# Mutations in a helical minibinder against a DnaA C-terminal domain-containing protein

An arginine stands among leucines on a helical stretch of the target, a chromosomal replication initiator DnaA C-terminal domain-containing protein. Its charged tip and long aliphatic stem typify a site that mixes polar and nonpolar surface. A 78-residue minibinder was mutated against this site, and each variant was built on and compared with the best design so far, the incumbent. All structures and outcomes reflect a prediction model's reading of the interface, and none was measured in a laboratory.

Target sequence: MNAIATPQASAAVLMAELPILEREVALMERAIALHDRREDLKRQMEARGMAPLSSAATKIELLEVVAARHGLTAGDLIGRGREPSVVRARQEAMHVLYERRYADGTRRWTTTQIGQFLGGRDHSTVVMGIRRHLGRAA

Starting binder sequence: SMTEKEIYYKILDIQNQLLDTMEDILNNKKIGRDLIGAYINEGGSKEKVYKVKDKVKRLTDKYNRLQDKLQETEAMLQ

Predicted complex (target, then binder):
Amino acid sequence: MNAIATPQASAAVLMAELPILEREVALMERAIALHDRREDLKRQMEARGMAPLSSAATKIELLEVVAARHGLTAGDLIGRGREPSVVRARQEAMHVLYERRYADGTRRWTTTQIGQFLGGRDHSTVVMGIRRHLGRAA
Amino acid sequence: SMTEKEIYYKILDIQNQLLDTMEDILNNKKIGRDLIGAYINEGGSKEKVYKVKDKVKRLTDKYNRLQDKLQETEAMLQ
């Protein structure tokens, strides 16, 4: 019985995994490049006198706008604070994010994605938060 | 035919879709890594791993289609 398979199996696994690990690095680099290209396009549009549409804002940019309206930071809205003023702002942010759409009218983000962005909250918290925000606006 | 302004806004919209799709891919790969660990070490479900794998494949196919659309739209500027 060959009792020393562990070092060989570990080495064989690492060698078989090498192209996979290189793909993970490439994926991270591609994500950075995508973000940088979009920011560069926004600068080009501004130089040509084109105002970026609200549909072009990132989740964090939108969150910062909502937080500032309430005298808060994006970190306050991502965090777990339960003060009524913070909760109201967070619920408004949920609504603002949920209402963003692409040019074809489809939504940019699901309630699950919004919850994950806002500190790992469940989608049901987002659904109820939007309802409470809209009930206050009514 | 589209104006230069319309082309810029279309490029931005496609770039937004690409960025959102890439973020979704990255998040699902993280979920998949956690599910693989749960399957191997904690008696988790391999069916959950396969569901995430299939979702990543669909998102990757979407990403590739969007890249083709982006290249086509960018070509309208030069």
């Amino acid at each position: 019985m060959n009792a020393i398979a562990t070092p060989q199996a570990s080495a064989a696994v690492l060698m078989a995994e090498l192209p996979i690990l290189e793909r993970e690095v490439a994926l991270m680099e591609r994500a950075i490049a995508l973000h940088d290209r979009r920011e560069d396009l926004k600068r080009q549009m501004e130089a040509r006198g084109m105002a970026p549409l609200s549909s072009a804002a990132t989740k964090i940019e939108l969150l910062e706008v909502v937080a500032a309206r309430h005298g808060l930071t994006a970190g306050d809205l991502i965090g777990r604070g339960r003060e009524p003023s913070v909760v109201r702002a967070r619920q408004e942010a949920m609504h603002v994010l949920y209402e963003r759409r692409y040019a074809d009218g489809t939504r940019r983000w699901t309630t699950t994605q919004i919850g994950q962005f806002l500190g790992g909250r469940d989608h049901s918290t987002v659904v109820m938060g939007i309802r409470r925000h809209l009930g206050r606006a009514a | 035919s589209m104006t230069e302004k319309e082309i810029y806004y279309k490029i931005l919209d496609i770039q937004n879709q690409l960025l959102d799709t890439m973020e979704d891919i990255l998040n699902n790969k993280k979920i998949g890594r956690d599910l693989i660990g749960a399957y191997i070490n904690e008696g988790g479900s391999k069916e959950k791993v396969y569901k995430v794998k299939d979702k990543v494949k669909r998102l990757t196919d979407k990403y590739n289609r969007l890249q083709d659309k982006l290249q086509e739209t960018e070509a309208m500027l030069q």

In the starting model, the binder's first helix lay along that arginine, R38, and the target's L27, L34, L41 and M45, also reaching its loop residues M50, Y102 and R108. Mutations always refer to the binder and lie in its first helix unless otherwise stated.

## Q15Y/D20R

Q15Y/D20R was predicted to be neutral, and the starting design remained the incumbent. Tyrosine extended the glutamine's packing on target R38 and L41 to L34 and R37. Arginine, however, gave up the aspartate's hydrogen bond to target Y102 and its salt bridge with R108. A gain may have offset a loss, but neither mutation was tested alone.

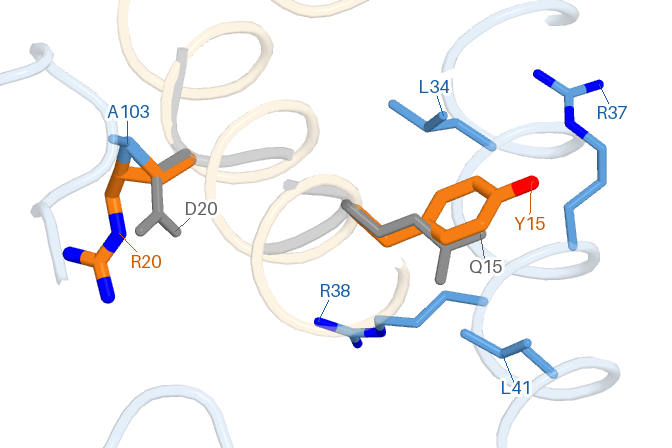
Q15Y/D20R near target L34, R37, R38, L41 and A103, with the old binder laid onto the new pose, old side chains gray, new ones orange and target residues blue. Throughout, dashed lines are the polar contacts of just the one model drawn; the discussion ignores those that don't recur across predictions.

## Y9L

Y9L ranked higher and became the incumbent. The tyrosine had packed against target M45 and L53 and hydrogen-bonded to the backbone of A51, whereas leucine retained only M45. Farther along, binder L26 gained contact with target E24 and M28. The smaller side chain may have let the helix settle differently, since the local contacts alone do not explain the improvement.

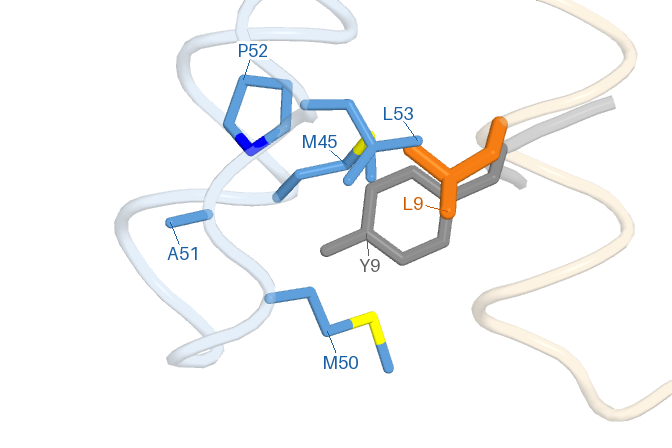
Y9L beside target M45, M50, A51, P52 and L53.

## K5V/L19W

K5V/L19W was inferior by the score and was discarded. Valine rested on target M50, which the lysine had only grazed. Tryptophan kept the leucine's contacts with target L34, H35 and R38 but exchanged A31 for T58, while binder L9 and L12 both lost target M45. The bulky ring may have shifted the helix.

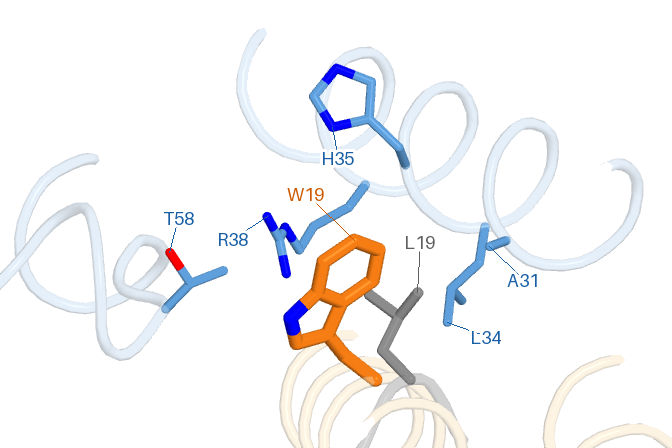
L19W among target A31, L34, H35, R38 and T58.

## K29M/I40H

K29M/I40H was predicted to bind better, and both mutations were carried forward. The lysine had only brushed target R23 and E24; methionine packed against both and against I20, as suits a flexible nonpolar chain. Histidine reached target V13, where isoleucine had no lasting partner, and binder R33 added packing on target E17, I20 and L21. The benefit may have come from this extended interface, though it cannot be assigned to either mutation.

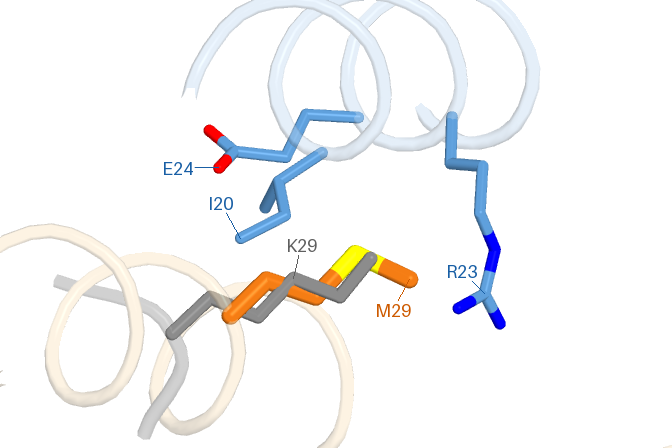
K29M beside target I20, R23 and E24.

## M22F/R33H

M22F/R33H ranked far lower, leaving the incumbent in place. Phenylalanine held the methionine's contacts with target L27 and A31 but lost R30. The arginine had lain across target E17, I20 and L21 and formed a salt bridge with E24, whereas the shorter, mostly uncharged histidine scarcely reached the target. Either loss could have contributed.

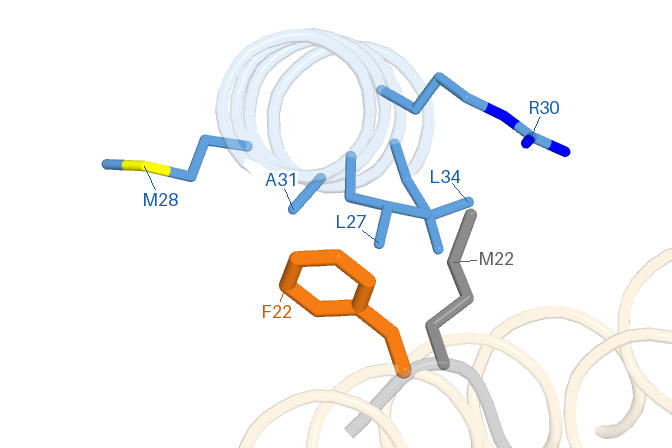
M22F among target L27, M28, R30, A31 and L34.

## D13S/V56I

D13S/V56I was expected to hurt considerably and was not kept. The aspartate had touched target A103 and hydrogen-bonded to its backbone, while the shorter serine made no consistent contact. In the binder's second helix, isoleucine lost the valine's marginal contact with target R23. Release of the A103 loop is a plausible but unisolated cause.

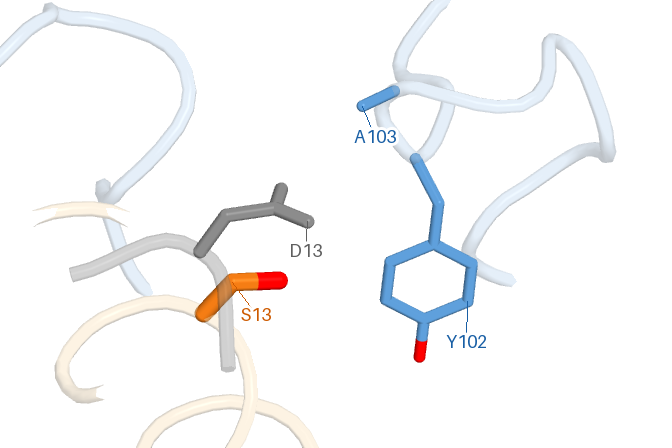
D13S near target Y102 and A103.

## Y8Q/M22L

Y8Q/M22L was predicted to be strongly deleterious and was set aside. Tyrosine had covered target L41, M45, R48 and M50 and hydrogen-bonded to R48; glutamine retained only L41 and M45. Leucine kept target R30 and A31 but lost the methionine's contact with L27. Packing thus thinned at two separate places, which probably accounted for the decline.

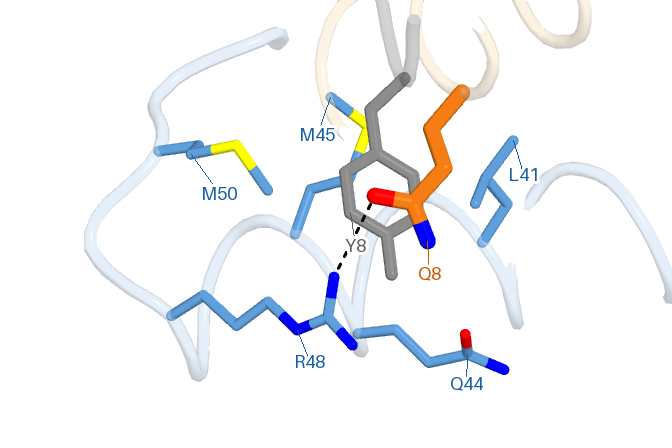
Y8Q near target L41, Q44, M45, R48 and M50.

## Q15R/M22L

Q15R/M22L was far inferior by the score, and the incumbent stood. The glutamine had lain against target L34 and R38, and the methionine against L27, R30 and A31. The variant could not be placed reliably, so its contacts cannot be interpreted. Repulsion between the new arginine and target R37 or R38 is only a conjecture.

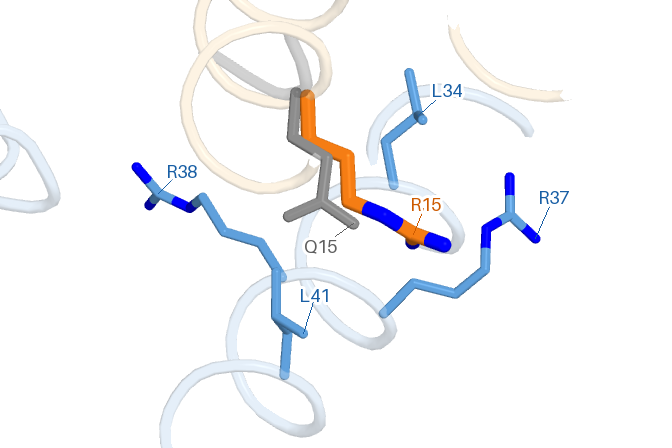
Q15R with target L34, R37, R38 and L41.

## I36R/E42D

I36R/E42D was expected to help and became the new incumbent. Isoleucine had only skimmed target A16, E17 and I20, but the long, cationic arginine formed a salt bridge with E17. Position 42, in a binder loop, had no stable target contact before or after. Binder M22 gained target L34, while binder R33 lost some packing. The new charge pair is the likelier explanation, although the mutations arrived together.

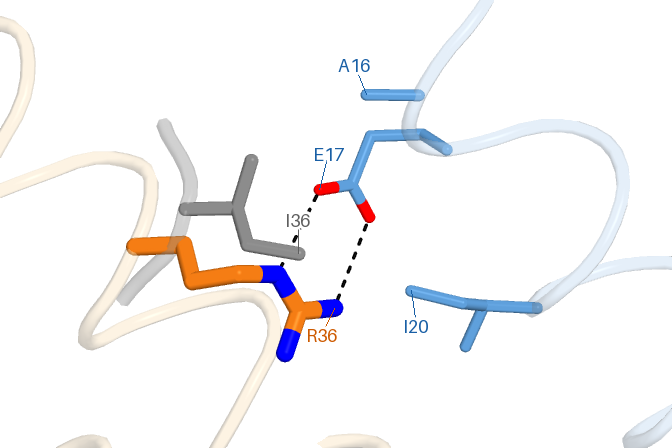
I36R beside target A16, E17 and I20.

## K5F/M22W

K5F/M22W was predicted to bind much worse and was rejected. Phenylalanine added target M45 to the lysine's contact with M50, but binder L9 lost M45. Tryptophan gained target M28 and a hydrogen bond to the backbone of L27, while giving up the methionine's R30 and L34. The large rings seem to have displaced existing packing.

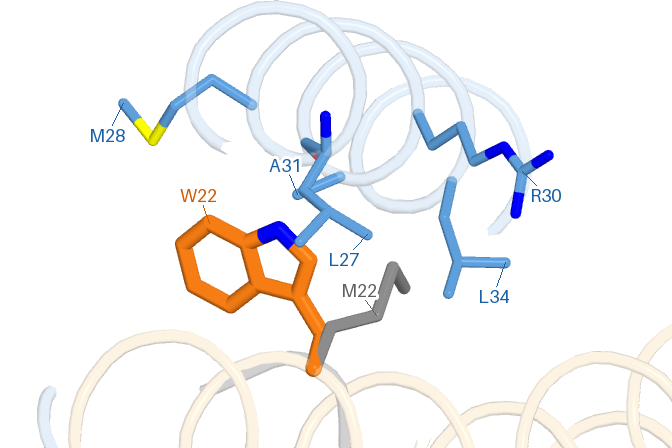
M22W among target L27, M28, R30, A31 and L34.

## L19E

L19E alone ranked much lower, so leucine was retained. The leucine had nestled among target A31, L34, H35 and R38; glutamate replaced all of that packing with a salt bridge to R38. Binder L12, Q15 and M22 also lost contacts. This position apparently needed nonpolar bulk more than a complementary charge.

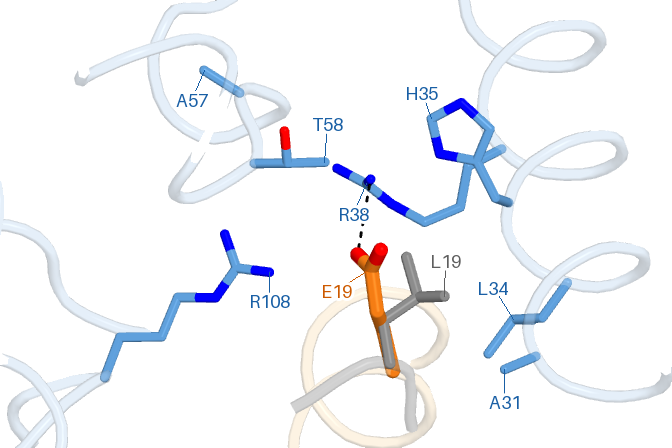
L19E with target A31, L34, H35, R38, A57, T58 and R108.

## L19P/M22V

L19P/M22V was predicted to be highly deleterious and was dropped. Of the patch that leucine and methionine had covered, from target L27 to R38, proline kept only L34 and valine only L27. Both are shorter than the residues they replaced, and proline, lacking a backbone amide hydrogen, may also have disturbed the helix.

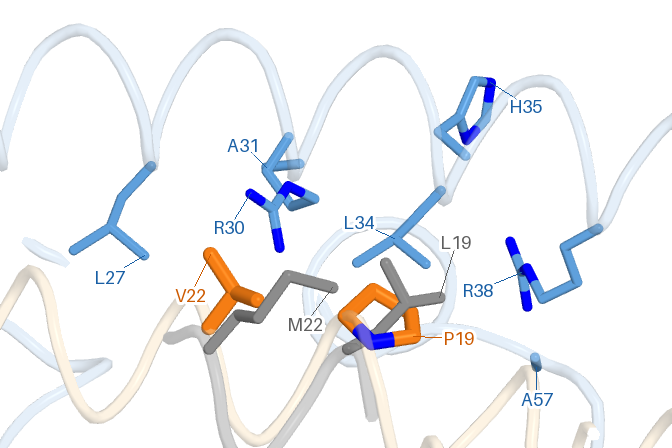
L19P/M22V near target L27, R30, A31, L34, H35, R38 and A57.

## Q15F/N16Q

Q15F/N16Q ranked well below the incumbent and was not adopted. Phenylalanine added target R37 and L41 to the contacts with L34 and R38. The new glutamine preserved the asparagine's hydrogen bond to target R38 and packing on R108, and also reached A56. These local gains do not explain the result, but elsewhere binder D20 lost a hydrogen bond to target W109, and binder R36 its bridge to target E17.

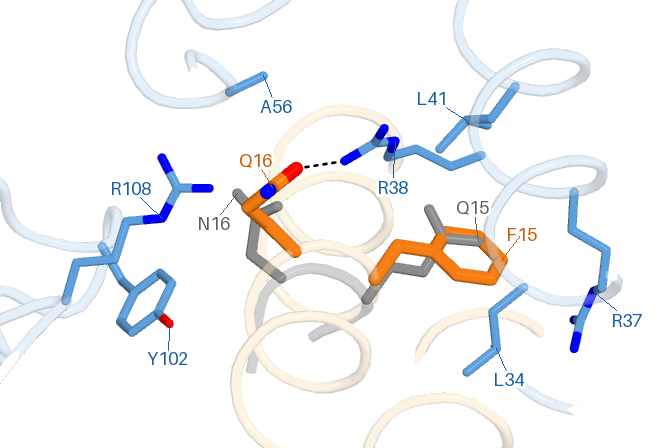
Q15F/N16Q near target L34, R37, R38, L41, A56, Y102 and R108.

## Y8L/R36L

Y8L/R36L was markedly inferior by the score, and the incumbent was unchanged. Leucine at position 8 kept target M45 and M50 but lost the tyrosine's contact with L41 and hydrogen bond to R48. At position 36, the salt bridge with target E17 vanished without replacement. Each leucine thus removed a polar interaction it could not reproduce.

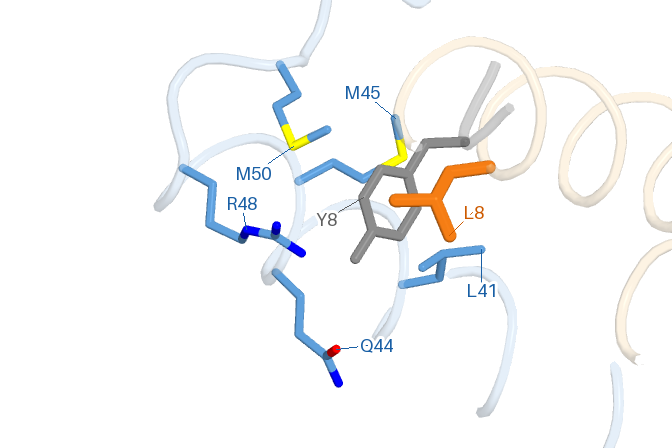
Y8L near target L41, Q44, M45, R48 and M50.

## D20E/L26M

D20E/L26M was predicted to bind worse and was not carried forward. The aspartate had hydrogen-bonded to target Y102 and W109 and paired with R108; glutamate, one methylene longer, sustained none of these. Methionine kept target L27 and M28 but lost the leucine's contact with E24. The loop contacts seemed sensitive to length, although their importance is uncertain because Q15Y/D20R had been neutral.

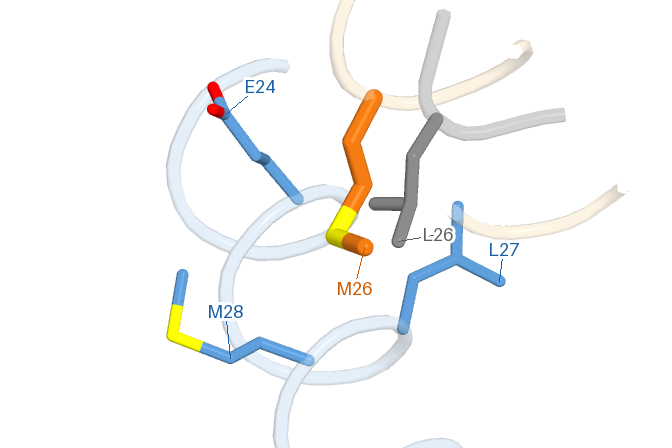
L26M beside target E24, L27 and M28.

## R36V

R36V was expected to hurt substantially, and arginine stayed. Valine, short and uncharged, lost the salt bridge with target E17 and found no other partner. Binder M22 also lost target L34, and binder R33 lost target L21. This single mutation isolated the arginine's contribution and supported the inference that its charge pair anchored this end of the helix.

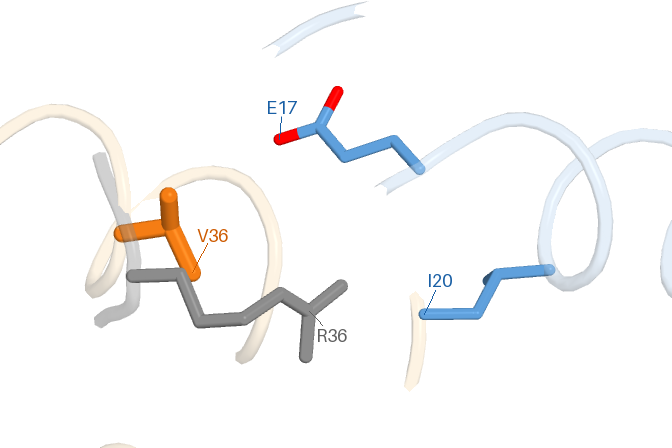
R36V near target E17 and I20.

## L19H/R33V

L19H/R33V ranked lower and was discarded. Histidine left the leucine's seat among target A31, L34, H35 and R38, touching only T58. Valine lost the arginine's packing on target L21 and salt bridge with E24, and merely grazed I20. Both losses resembled earlier ones at these positions, and their effects cannot be separated.

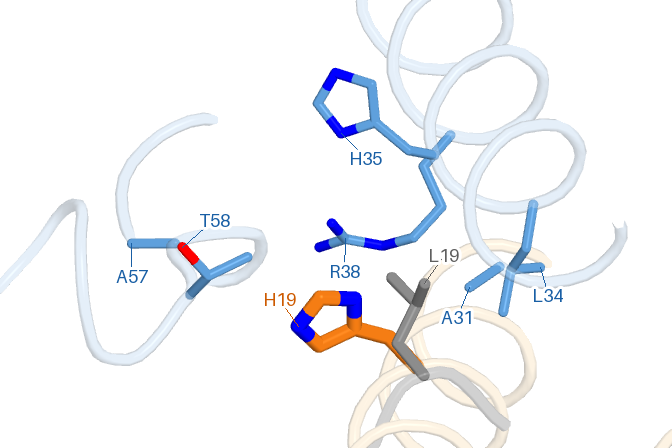
L19H with target A31, L34, H35, R38, A57 and T58.

## N16E

N16E was predicted to bind far worse, so asparagine remained. Glutamate formed a salt bridge with target R108 and touched Y102, but gave up the asparagine's hydrogen bond to R38. Binder D20 lost its hydrogen bond to target W109, and binder D13 came close to the like-charged target D104. The longer, charged side chain probably disturbed the existing polar network.

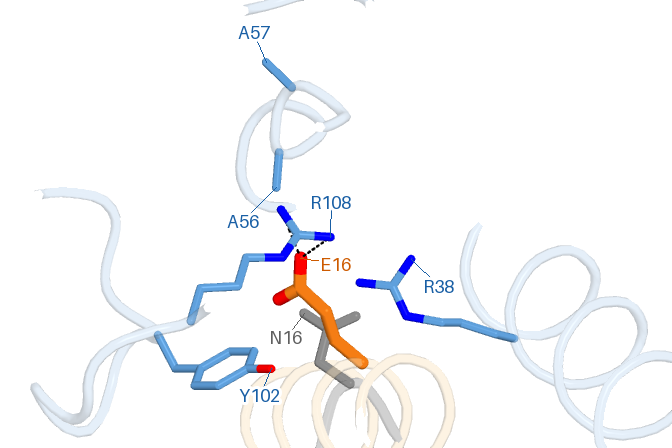
N16E among target R38, A56, A57, Y102 and R108.

## L12Q/Q15V

L12Q/Q15V was inferior by the score and did not displace the incumbent. Leucine had packed on target R38, L41 and K42; glutamine kept only L41 and turned to L53, hydrogen-bonding to its backbone. Valine at position 15 retained target R38 but lost L34. The new hydrogen bond apparently did not compensate for thinner central packing.

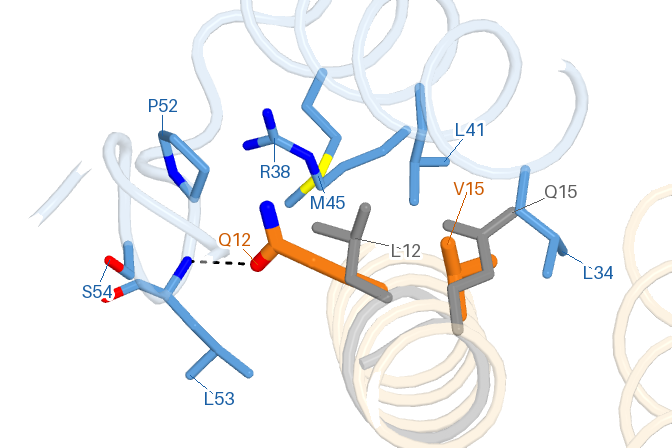
L12Q/Q15V near target L34, R38, L41, M45, P52, L53 and S54.

## The final design and what the target wants

The best design overall carried Y9L/K29M/I36R/I40H/E42D. It ranked far higher than the starting design, and its interface was predicted with confidence.

Final binder sequence: SMTEKEIYLKILDIQNQLLDTMEDILNNMKIGRDLRGAYHNDGGSKEKVYKVKDKVKRLTDKYNRLQDKLQETEAMLQ

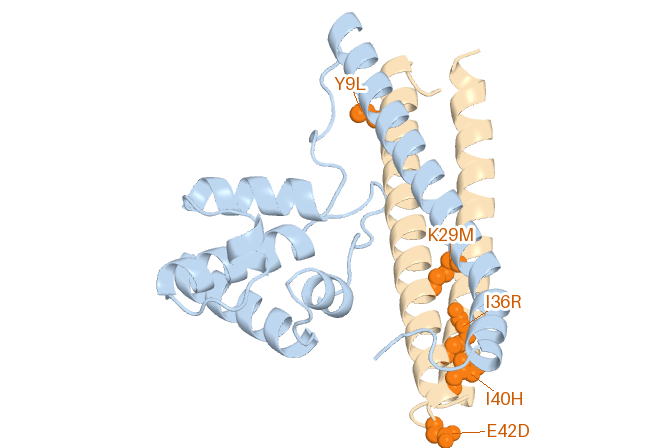
The final complex, with the target pale blue, the binder pale orange and side chains that differ from the start as orange spheres.

The predictions favor one long binder helix with a nonpolar center. Binder L12, L19 and M22 covered the target from L27 to K42, including the stem of R38. Leucine at position 19 had the most direct support; methionine outperformed every alternative at position 22, but always in paired mutations. Near the binder's N-terminus, the predictions favor leucine at position 9 against target M45, and tyrosine at position 8 to combine packing with a hydrogen bond to target R48.

Along the target's loop, they favor short polar side chains: binder N16 reaching target R38 and, less certainly, D13 and D20 meeting target A103, Y102, R108 and W109. At the far end of the helix, they favor arginine at position 36 for target E17 and, on evidence from paired mutations, arginine at 33 for target E24 and methionine at 29 against target I20.

The changes to avoid, by these predictions, are glutamate at position 16 or 19, even though it forms a salt bridge, and short nonpolar residues in place of either arginine. Large aromatic rings or smaller residues at positions 19 and 22 also appeared only in lower-ranking variants.